# Side-chain swaps in a nanobody against an AsnC family transcriptional regulator

The target, a transcriptional regulator of the AsnC family: MSTCVFIQIRCRPGSTYRVAEEVALREIHSELYSTSGDYDLLMKLYIPSGKDIGVYINDNLLDIEGIERSLTTMTFKAF

The starting nanobody, numbered sequentially along its chain: QVQLQESGGGLVQAGGSLRLSCAASAAPIEFYAMGWYRQAPGKERAAAAAATTSGRPYAADSVKGRFTISRDNAKNTVYLQMNSLKPEDTAVYYCAAPDKDDLNKRYWGQGTQVTVSS

Computed backbone of the complex, before any changes:
């Protein structure tokens, strides 16, 4: 059973669309949106069963150039 | 909206090479990020190699140095050059493109089978 998480991503100025494009190409997200506020992108994704969540995010997302910081929100139950 | 059709799959011996083609129609590929995805038996589909609209490449660790994505805008075609093939590369290969205006939407080809024998 995969784990649903939400990630807010702050991008270096001018890089938001390219970062979003790279996310989309890696097929990481189930949903991806641009947002206002302190972060530029909000992503919903499912972490595969048996994967360490922190390692998975680091290996599949955080090596994309232009990401300045991220905030991961774990979920426990969908209603 | 863009329509995609893969070709070039087949049976190849381990260590061999194969080039896949993804012919696009109904829209020019120069405006799309494009990628190759594969689904091995019993596994979830995963990205193999891809490139942004500007040509910035991505490759999964399992294929780095062996797989190269390229495109020919004049032929409206994306290629995947696969070298040093291994039995674990056996999968159905799909080309796909996110919609240029909605990255939550994706256009897929029908898939082409690649089988690598030991």
């Amino acid at each position: 059973m995969s784990t649903c998480v939400f990630i807010q991503i702050r991008c270096r100025p001018g890089s938001t669309y390219r970062v979003a494009e790279e996310v989309a190409l890696r097929e990481i997200h189930s949903e991806l949106y641009s947002t206002s506020g302190d972060y530029d992108l909000l992503m919903k994704l499912y972490i595969p069963s048996g994967k360490d969540i922190g390692v998975y995010i680091n290996d599949n997302l955080l090596d994309i150039e232009g990401i300045e910081r991220s905030l991961t929100t774990m979920t426990f139950k969908a209603f | 909206q863009v329509q995609l059709q893969e070709s070039g799959g087949g049976l190849v011996q381990a260590g061999g090479s194969l080039r896949l083609s993804c012919a696009a129609s109904a829209a020019p590929i120069e405006f799309y990020a494009m990628g190759w995805y594969r689904q091995a038996p019993g596994k979830e589909r995963a990205a193999a190699a891809a490139a942004t609209t500007s040509g910035r490449p991505y490759a999964a660790d399992s294929v780095k140095g062996r797989f190269t994505i390229s495109r020919d805008n004049a032929k409206n075609t994306v290629y995947l050059q696969m070298n040093s093939l291994k039995p674990e590369d056996t999968a159905v290969y799909y080309c796909a493109a996110p919609d240029k205006d909605d990255l939550n939407k994706r256009y897929w080809g029908q898939g082409t089978q690649v089988t690598v024998s030991s």

All structures and outcomes here are computed predictions, and none has been tested at the bench.

## 1. Y58Q/N104V

With Y58Q/N104V, computed binding falls far below that of the starting design, which remains the running best. Before the swaps, binder Tyr58 in CDR2 rests against target Arg26, while binder Asn104 in CDR3 touches target Glu31 and Leu32 and hydrogen-bonds to the Leu32 backbone. Glutamine lacks the ring, and a valine side chain cannot hydrogen-bond. Either loss could matter, but the mutant has no reliable pose to inspect.

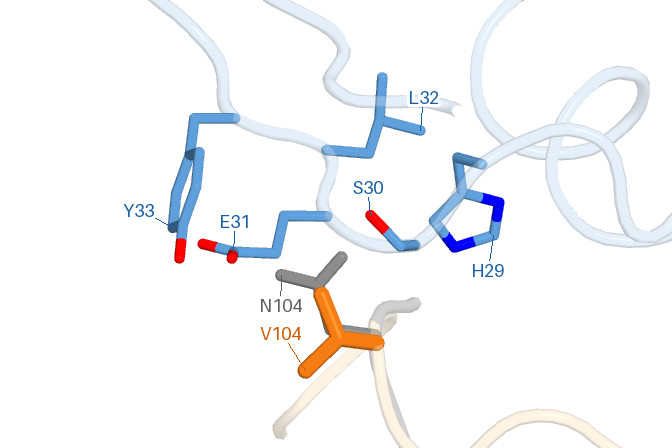
N104V overlaid on the earlier pose, with the old side chain gray, the new one orange and target residues His29 to Tyr33 blue. Each close-up shows one of several predicted models, with close polar atoms joined by dashes; some don't hold up in repeat predictions, and the text doesn't count them.

## 2. A33V/N104V

The calculation strongly disfavors A33V/N104V. Binder Ala33 in CDR1 lies against Glu21 and Leu25 of a target helix, where a branched valine may be too bulky. The mutant cannot be placed with confidence. Suspicion falls on N104V, shared with the first mutant, although it is not tested alone.

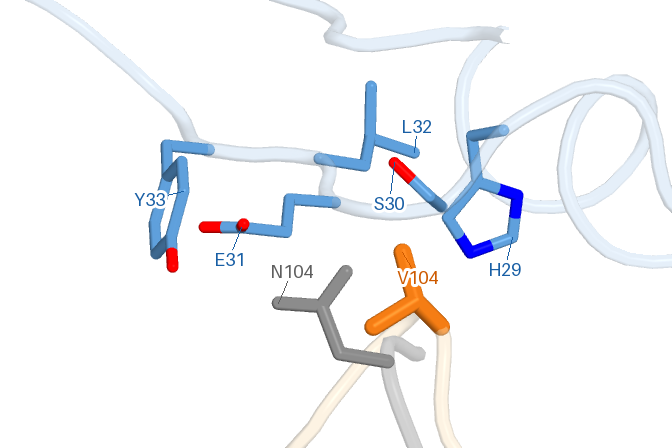
N104V laid onto the earlier pose beside target Glu31 and Leu32.

## 3. A33G/K100R/R106L

A33G/K100R/R106L makes the modelled interaction much weaker. In the running best, binder Ala33 touches the target helix, the backbone of binder Lys100 hydrogen-bonds to target Tyr17, and binder Arg106 bonds to the backbone of target Ala24 while leaning on Glu27. With three sites altered and no dependable pose, the loss cannot be assigned to one swap.

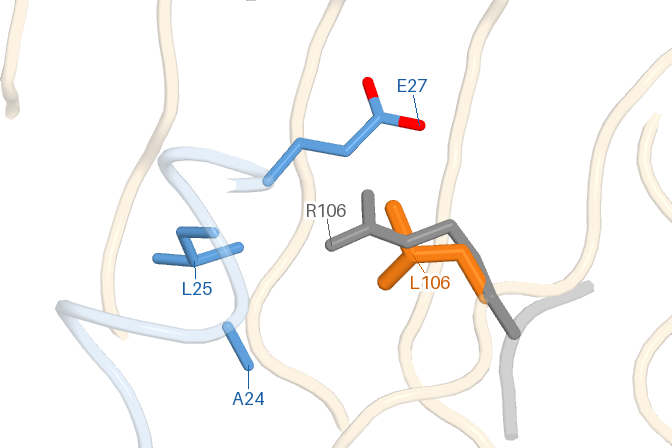
R106L superimposed on the earlier pose near target Ala24, Leu25 and Glu27.

## 4. T53H/P98W/N104K

Computed binding goes down with T53H/P98W/N104K, and the nanobody docks differently. Binder Thr53 hydrogen-bonds to target Glu21 through both backbone and side chain, whereas His53 makes a backbone bond to target Glu27. Binder Pro98 touches target Ala24 and Leu25; Trp98 keeps Leu25 and bonds to its backbone. Binder Lys104 lies against target Asp63, leaving the strand that Asn104 holds. The new arrangement apparently fails to repay what it gives up.

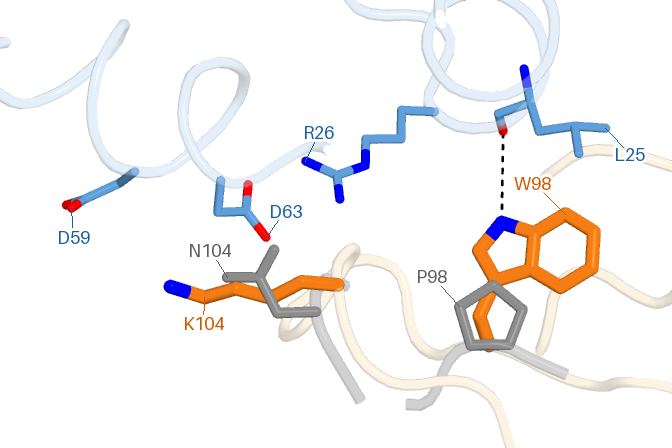
N104K and P98W near target Leu25, Arg26, Asp59 and Asp63, with the old binder laid onto the new pose.

## 5. A51L/T52M/P98L

The modelled interaction gets stronger with A51L/T52M/P98L, which becomes the running best. Binder Leu98 keeps the proline's contacts with target Ala24 and Leu25 and also reaches Glu21. Binder Met52 lies against target Glu22 and Leu25, giving up the threonine's contact with Glu21, while binder residue 51 only grazes Leu25 before and after. Longer nonpolar side chains plausibly cover this helix face better, though no swap is isolated.

Nearby, binder Arg56 moves from target Arg18 toward the similarly charged Arg26, and trades a salt bridge with Glu65 for a hydrogen bond to the Asp63 backbone. Binder Leu103 loses touch with target Ala24.

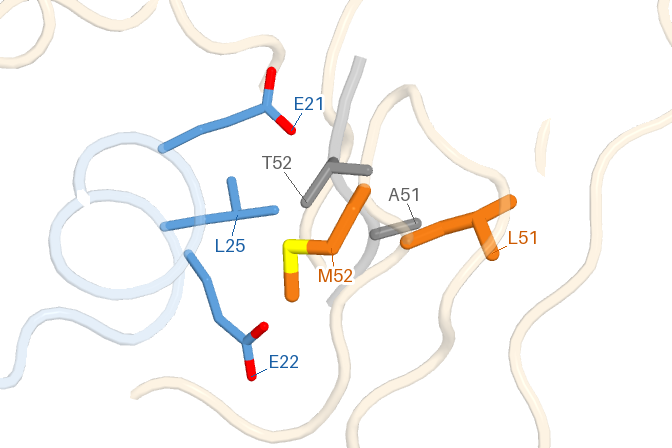
T52M and A51L beside target Glu21, Glu22 and Leu25.

## 6. A50F/L51Y

Adding A50F/L51Y lowers computed binding. Binder Ala50 touches only target Leu25, whereas Phe50 also meets Glu22 and Arg26; binder Tyr51 remains peripheral. Binder Met52 and Arg56 now approach target Arg18, and Arg56 loses its bond to target Asp63. Wider contact brings no benefit here, perhaps because the two rings displace their neighbors.

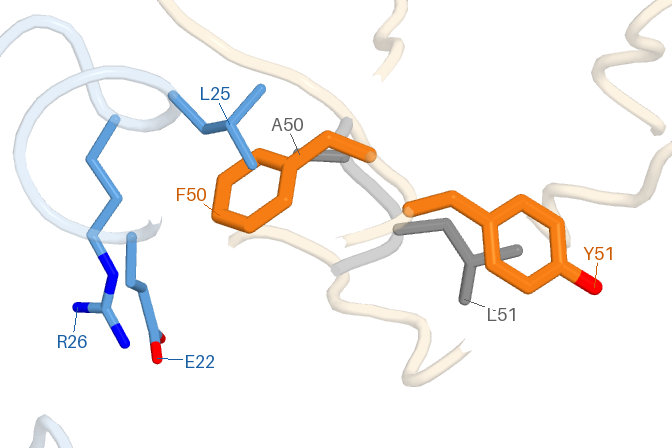
A50F and L51Y with target Glu22, Leu25 and Arg26.

## 7. L103W/R106A

L103W/R106A is favored by the calculation, and both swaps are carried forward. Binder Leu103 touches only Tyr17 and Ala20 of the target helix. Trp103 keeps these, extends to Leu32, Tyr33, Ser34 and Leu41 on the target's strands, and makes a backbone hydrogen bond to His29. The broad indole seems well suited to this largely hydrophobic surface.

Binder Ala106 gives up the arginine's hydrogen bond to target Ala24 and salt bridge with Glu27, but binder Arg45 now pairs with that glutamate. Binder Asn104 regains target Glu31 and the Leu32 backbone, while binder Arg56 and Lys100 lose hydrogen bonds. The tryptophan is a plausible source of the gain, though the two swaps are not separated.

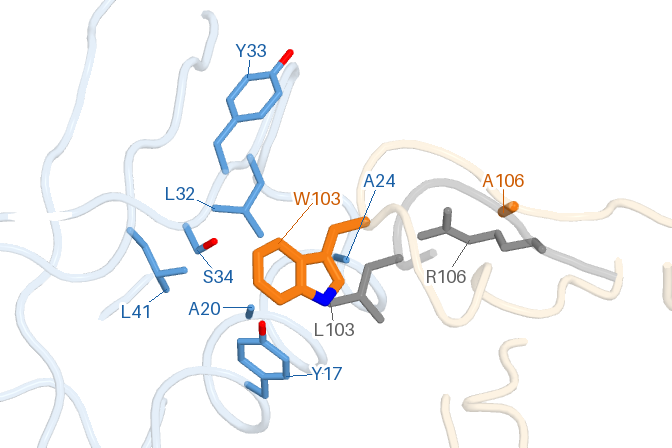
L103W and R106A among target Tyr17, Ala20, Ala24, Leu32, Tyr33, Ser34 and Leu41.

## 8. R56F/L98M

Computed binding drops sharply with R56F/L98M. Binder Arg56 forms a salt bridge with target Glu22, which phenylalanine cannot do. At binder position 98, a flexible methionine replaces the branched leucine lying on target Glu21, Ala24 and Leu25. No trustworthy pose emerges, so lost charge and altered packing both remain possible causes.

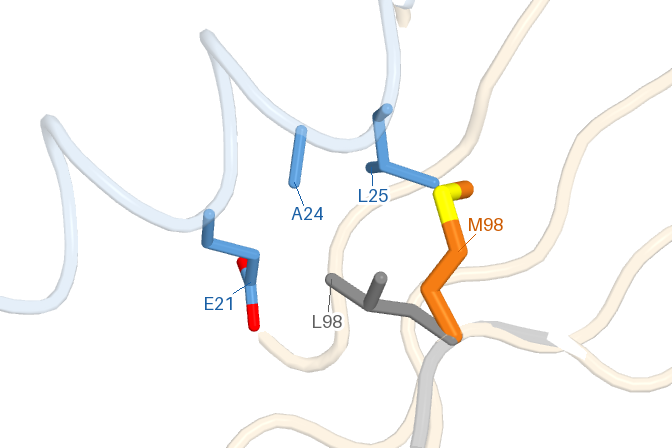
L98M placed on the earlier pose beside target Glu21, Ala24 and Leu25.

## 9. T53S/L98Y

The T53S/L98Y mutant has a far weaker modelled interaction than the running best. Binder Ser53 preserves the threonine's hydrogen bonds to target Glu21 but not its packing. Binder Tyr98 keeps target Ala24, leaves Glu21 and Leu25, and hydrogen-bonds to Glu27. Binder Trp108 also gains contact with Glu27, while binder Trp103 slips off target Tyr33 and Ser34. The new polar bond appears a poor exchange for close packing on the helix.

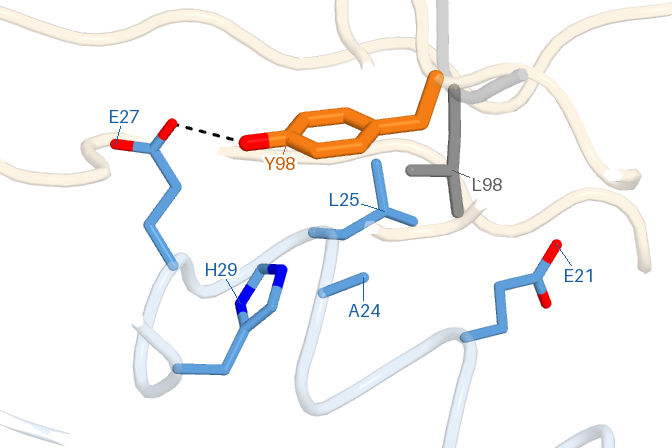
L98Y with target Glu21, Ala24, Leu25, Glu27 and His29.

## 10. G35W/L98I

G35W/L98I is heavily disfavored by the calculation. Binder Gly35 just brushes target Leu25, so a tryptophan there may crowd the interface. Isoleucine at binder position 98 branches closer to the backbone than leucine and could fit the helix less well. Both readings are tentative because the mutant's placement is uncertain.

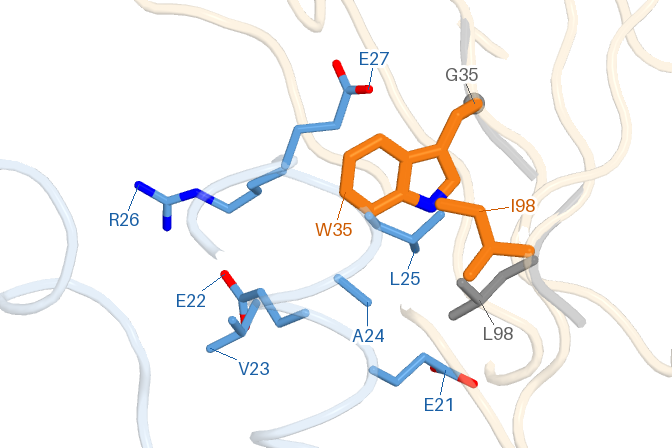
L98I and G35W overlaid on the earlier pose along target residues Glu21 to Glu27.

## 11. A33P/Y58W

With A33P/Y58W, computed binding goes down steeply. Proline restricts the binder backbone where Ala33 meets target Glu21 and Leu25, and tryptophan enlarges the ring that binder Tyr58 lays against target Arg26. Either could spoil the fit, but there is no credible pose to decide between them.

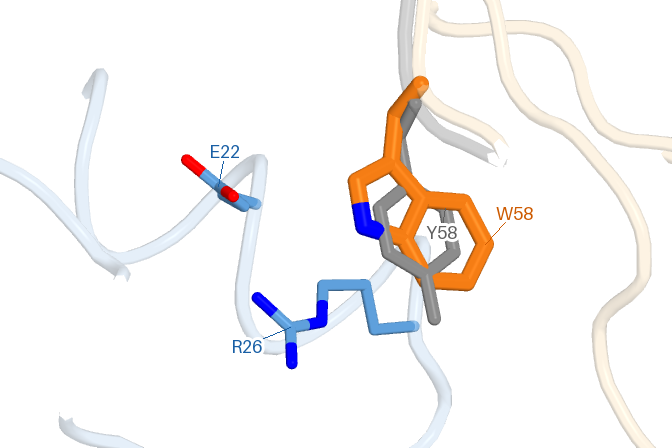
Y58W laid onto the earlier pose near target Glu22 and Arg26.

## 12. A33G/K105R

Computed binding goes up with A33G/K105R, making this mutant the running best. Without the alanine methyl, binder Gly33 only skims target Glu21 and Leu25, and binder Ala50 also loses its packing on Leu25. Binder residue 105 has no lasting contact as either lysine or arginine. The contacts do not explain the gain. The result does show that A33G, also present in mutant 3, is tolerated in this setting.

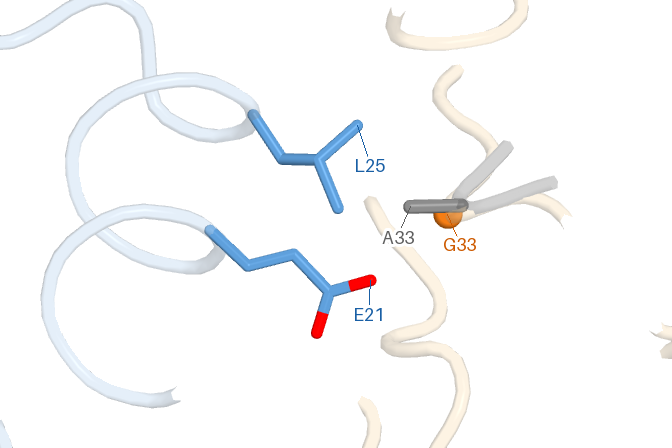
A33G beside target Glu21 and Leu25.

## 13. R56I/L98M

R56I/L98M greatly weakens the modelled interaction and leaves the docking unresolved. As in mutant 8, the binder loses the arginine that pairs with target Glu22 and the leucine that covers target Glu21, Ala24 and Leu25. Both mutants combine an uncharged residue 56 with Met98, so the two effects remain entangled.

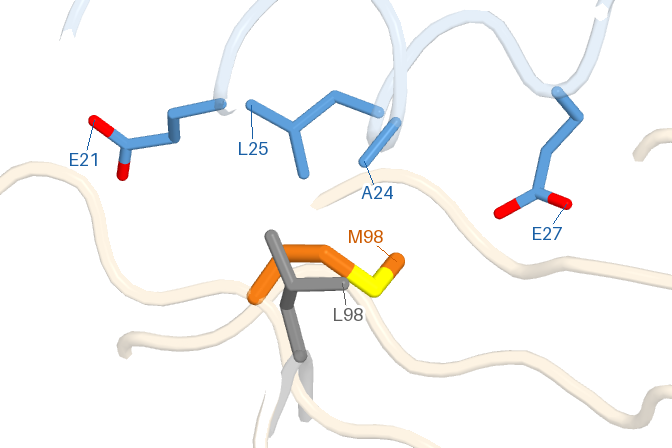
L98M with target Glu21, Ala24, Leu25 and Glu27.

## 14. G33D/N104Q

The calculation disfavors G33D/N104Q by a wide margin. Aspartate at binder position 33 would bring negative charge close to target Glu21 and the nonpolar Leu25. Glutamine keeps the amide of binder Asn104, but its extra methylene may misalign the bond to the target's Leu32 backbone. These are inferences from the old contacts, since the new ones are undefined.

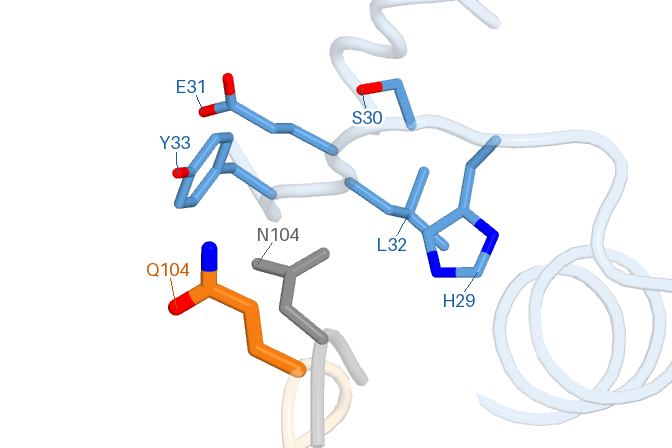
N104Q superimposed on the earlier pose along target residues His29 to Tyr33.

## 15. M52T/W103L

Restoring two starting residues through M52T/W103L sends computed binding far down. Binder Thr52 touches target Glu21 and Leu25, where methionine covers Glu22 and Leu25. Binder Leu103 reaches only target Tyr17, Ala20 and Glu21, losing the strand contacts and the backbone bond to His29. This supports the idea that tryptophan helps by spanning helix and strands, though losing the methionine may also contribute.

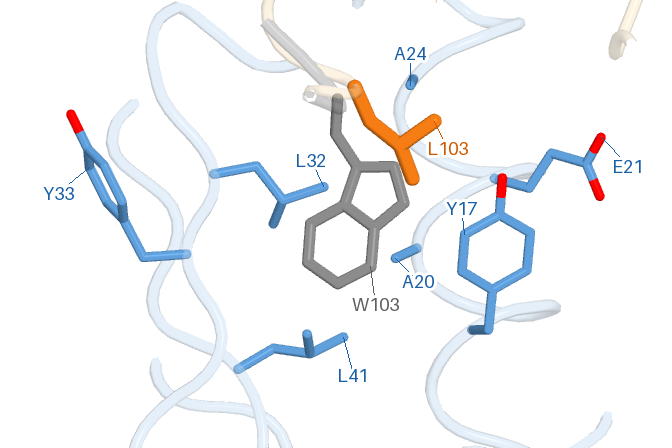
W103L among target Tyr17, Ala20, Glu21, Leu32, Tyr33 and Leu41.

## 16. M34Q/R56K/Y58H

The modelled interaction gets much weaker with M34Q/R56K/Y58H, and no pose is convincing. Binder Met34 has only a glancing contact with target Leu25, so its swap may act through the nanobody's own fold. Lysine keeps the charge that binder Arg56 offers target Glu22, and histidine keeps a ring where binder Tyr58 meets target Arg26. In this combination, those resemblances are not enough.

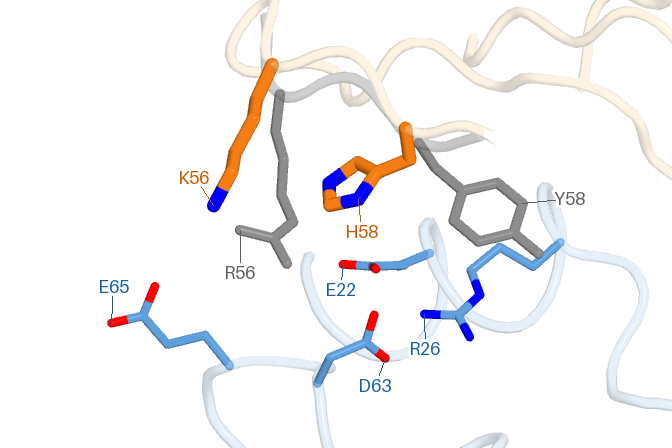
R56K and Y58H on the earlier pose near target Glu22, Arg26, Asp63 and Glu65.

## 17. Y58I/L98A

Y58I/L98A brings a large fall in computed binding. The swaps remove the binder's ring beside target Arg26 and most of the side chain resting on target Glu21, Ala24 and Leu25. Reduced packing is a reasonable explanation, although the mutant cannot be positioned reliably.

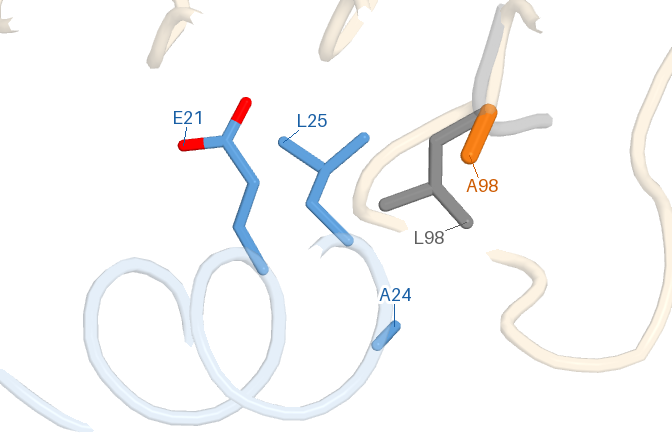
L98A overlaid on the earlier pose beside target Glu21, Ala24 and Leu25.

## 18. G35H/Y58V

G35H/Y58V is strongly disfavored by the calculation. Histidine adds bulk where binder Gly35 grazes target Leu25, and valine lacks the flat face that binder Tyr58 presents to target Arg26. The pose is uncertain. Crowding at 35 and a poorer fit at 58 would each agree with earlier mutants.

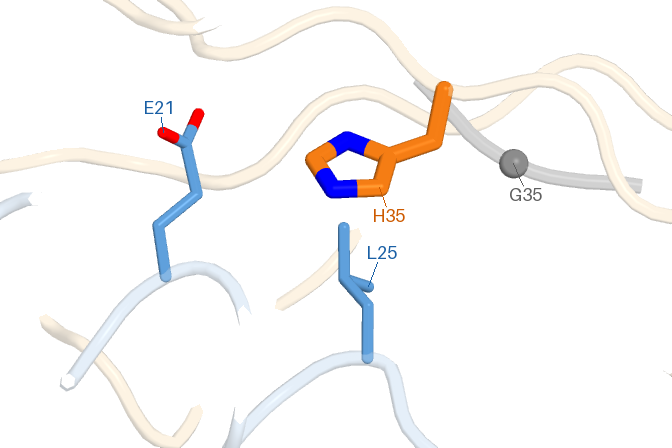
G35H laid onto the earlier pose near target Glu21 and Leu25.

## The final design

The overall best is mutant 12, which carries A33G/A51L/T52M/P98L/L103W/K105R/R106A relative to the start. Its computed binding is far stronger than that of the starting design, and its interface is predicted with confidence.

Its sequence: QVQLQESGGGLVQAGGSLRLSCAASAAPIEFYGMGWYRQAPGKERAAAAALMTSGRPYAADSVKGRFTISRDNAKNTVYLQMNSLKPEDTAVYYCAALDKDDWNRAYWGQGTQVTVSS

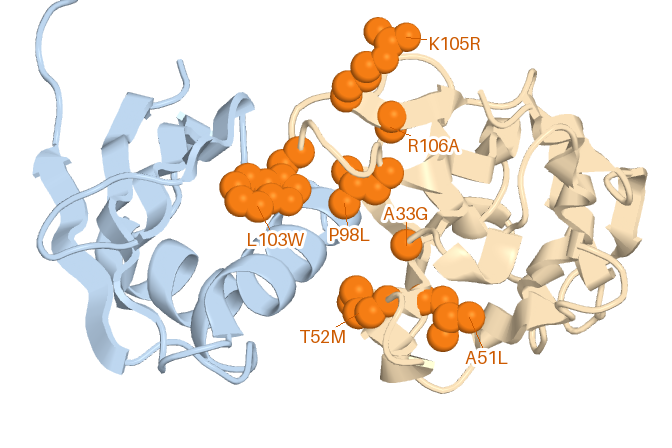
The whole final complex, with the target pale blue, the binder pale orange and side chains that differ from the start as orange spheres.

## What this target wants from a binder

The predictions favor nonpolar cover for two neighboring patches. Binder Met52 and Leu98 rest on the target helix around Leu25, and a large aromatic, binder Trp103, spans from target Tyr17 and Ala20 to the strands at Leu32 and Leu41. Shape seems to count as well as hydrophobicity: mutants replacing Leu98 with methionine, isoleucine, tyrosine or alanine all lose computed binding.

Around these patches, the favored design matches the target's polar groups. Binder Arg45 and Arg56 supply positive charge to target Glu27 and Glu22, respectively. Binder Thr53 hydrogen-bonds to target Glu21, binder Tyr37 to the backbone of target Leu25, and the short amide of binder Asn104 to the backbone of target Leu32. Binder Ala47 and the ring of Tyr58 lie against target Arg26.

The predictions favor keeping binder positions 33, 35 and 50 small, and argue against replacing Arg56, Tyr58 or Asn104, even with similar residues. Because every mutant combines swaps, these preferences describe combinations more securely than single positions.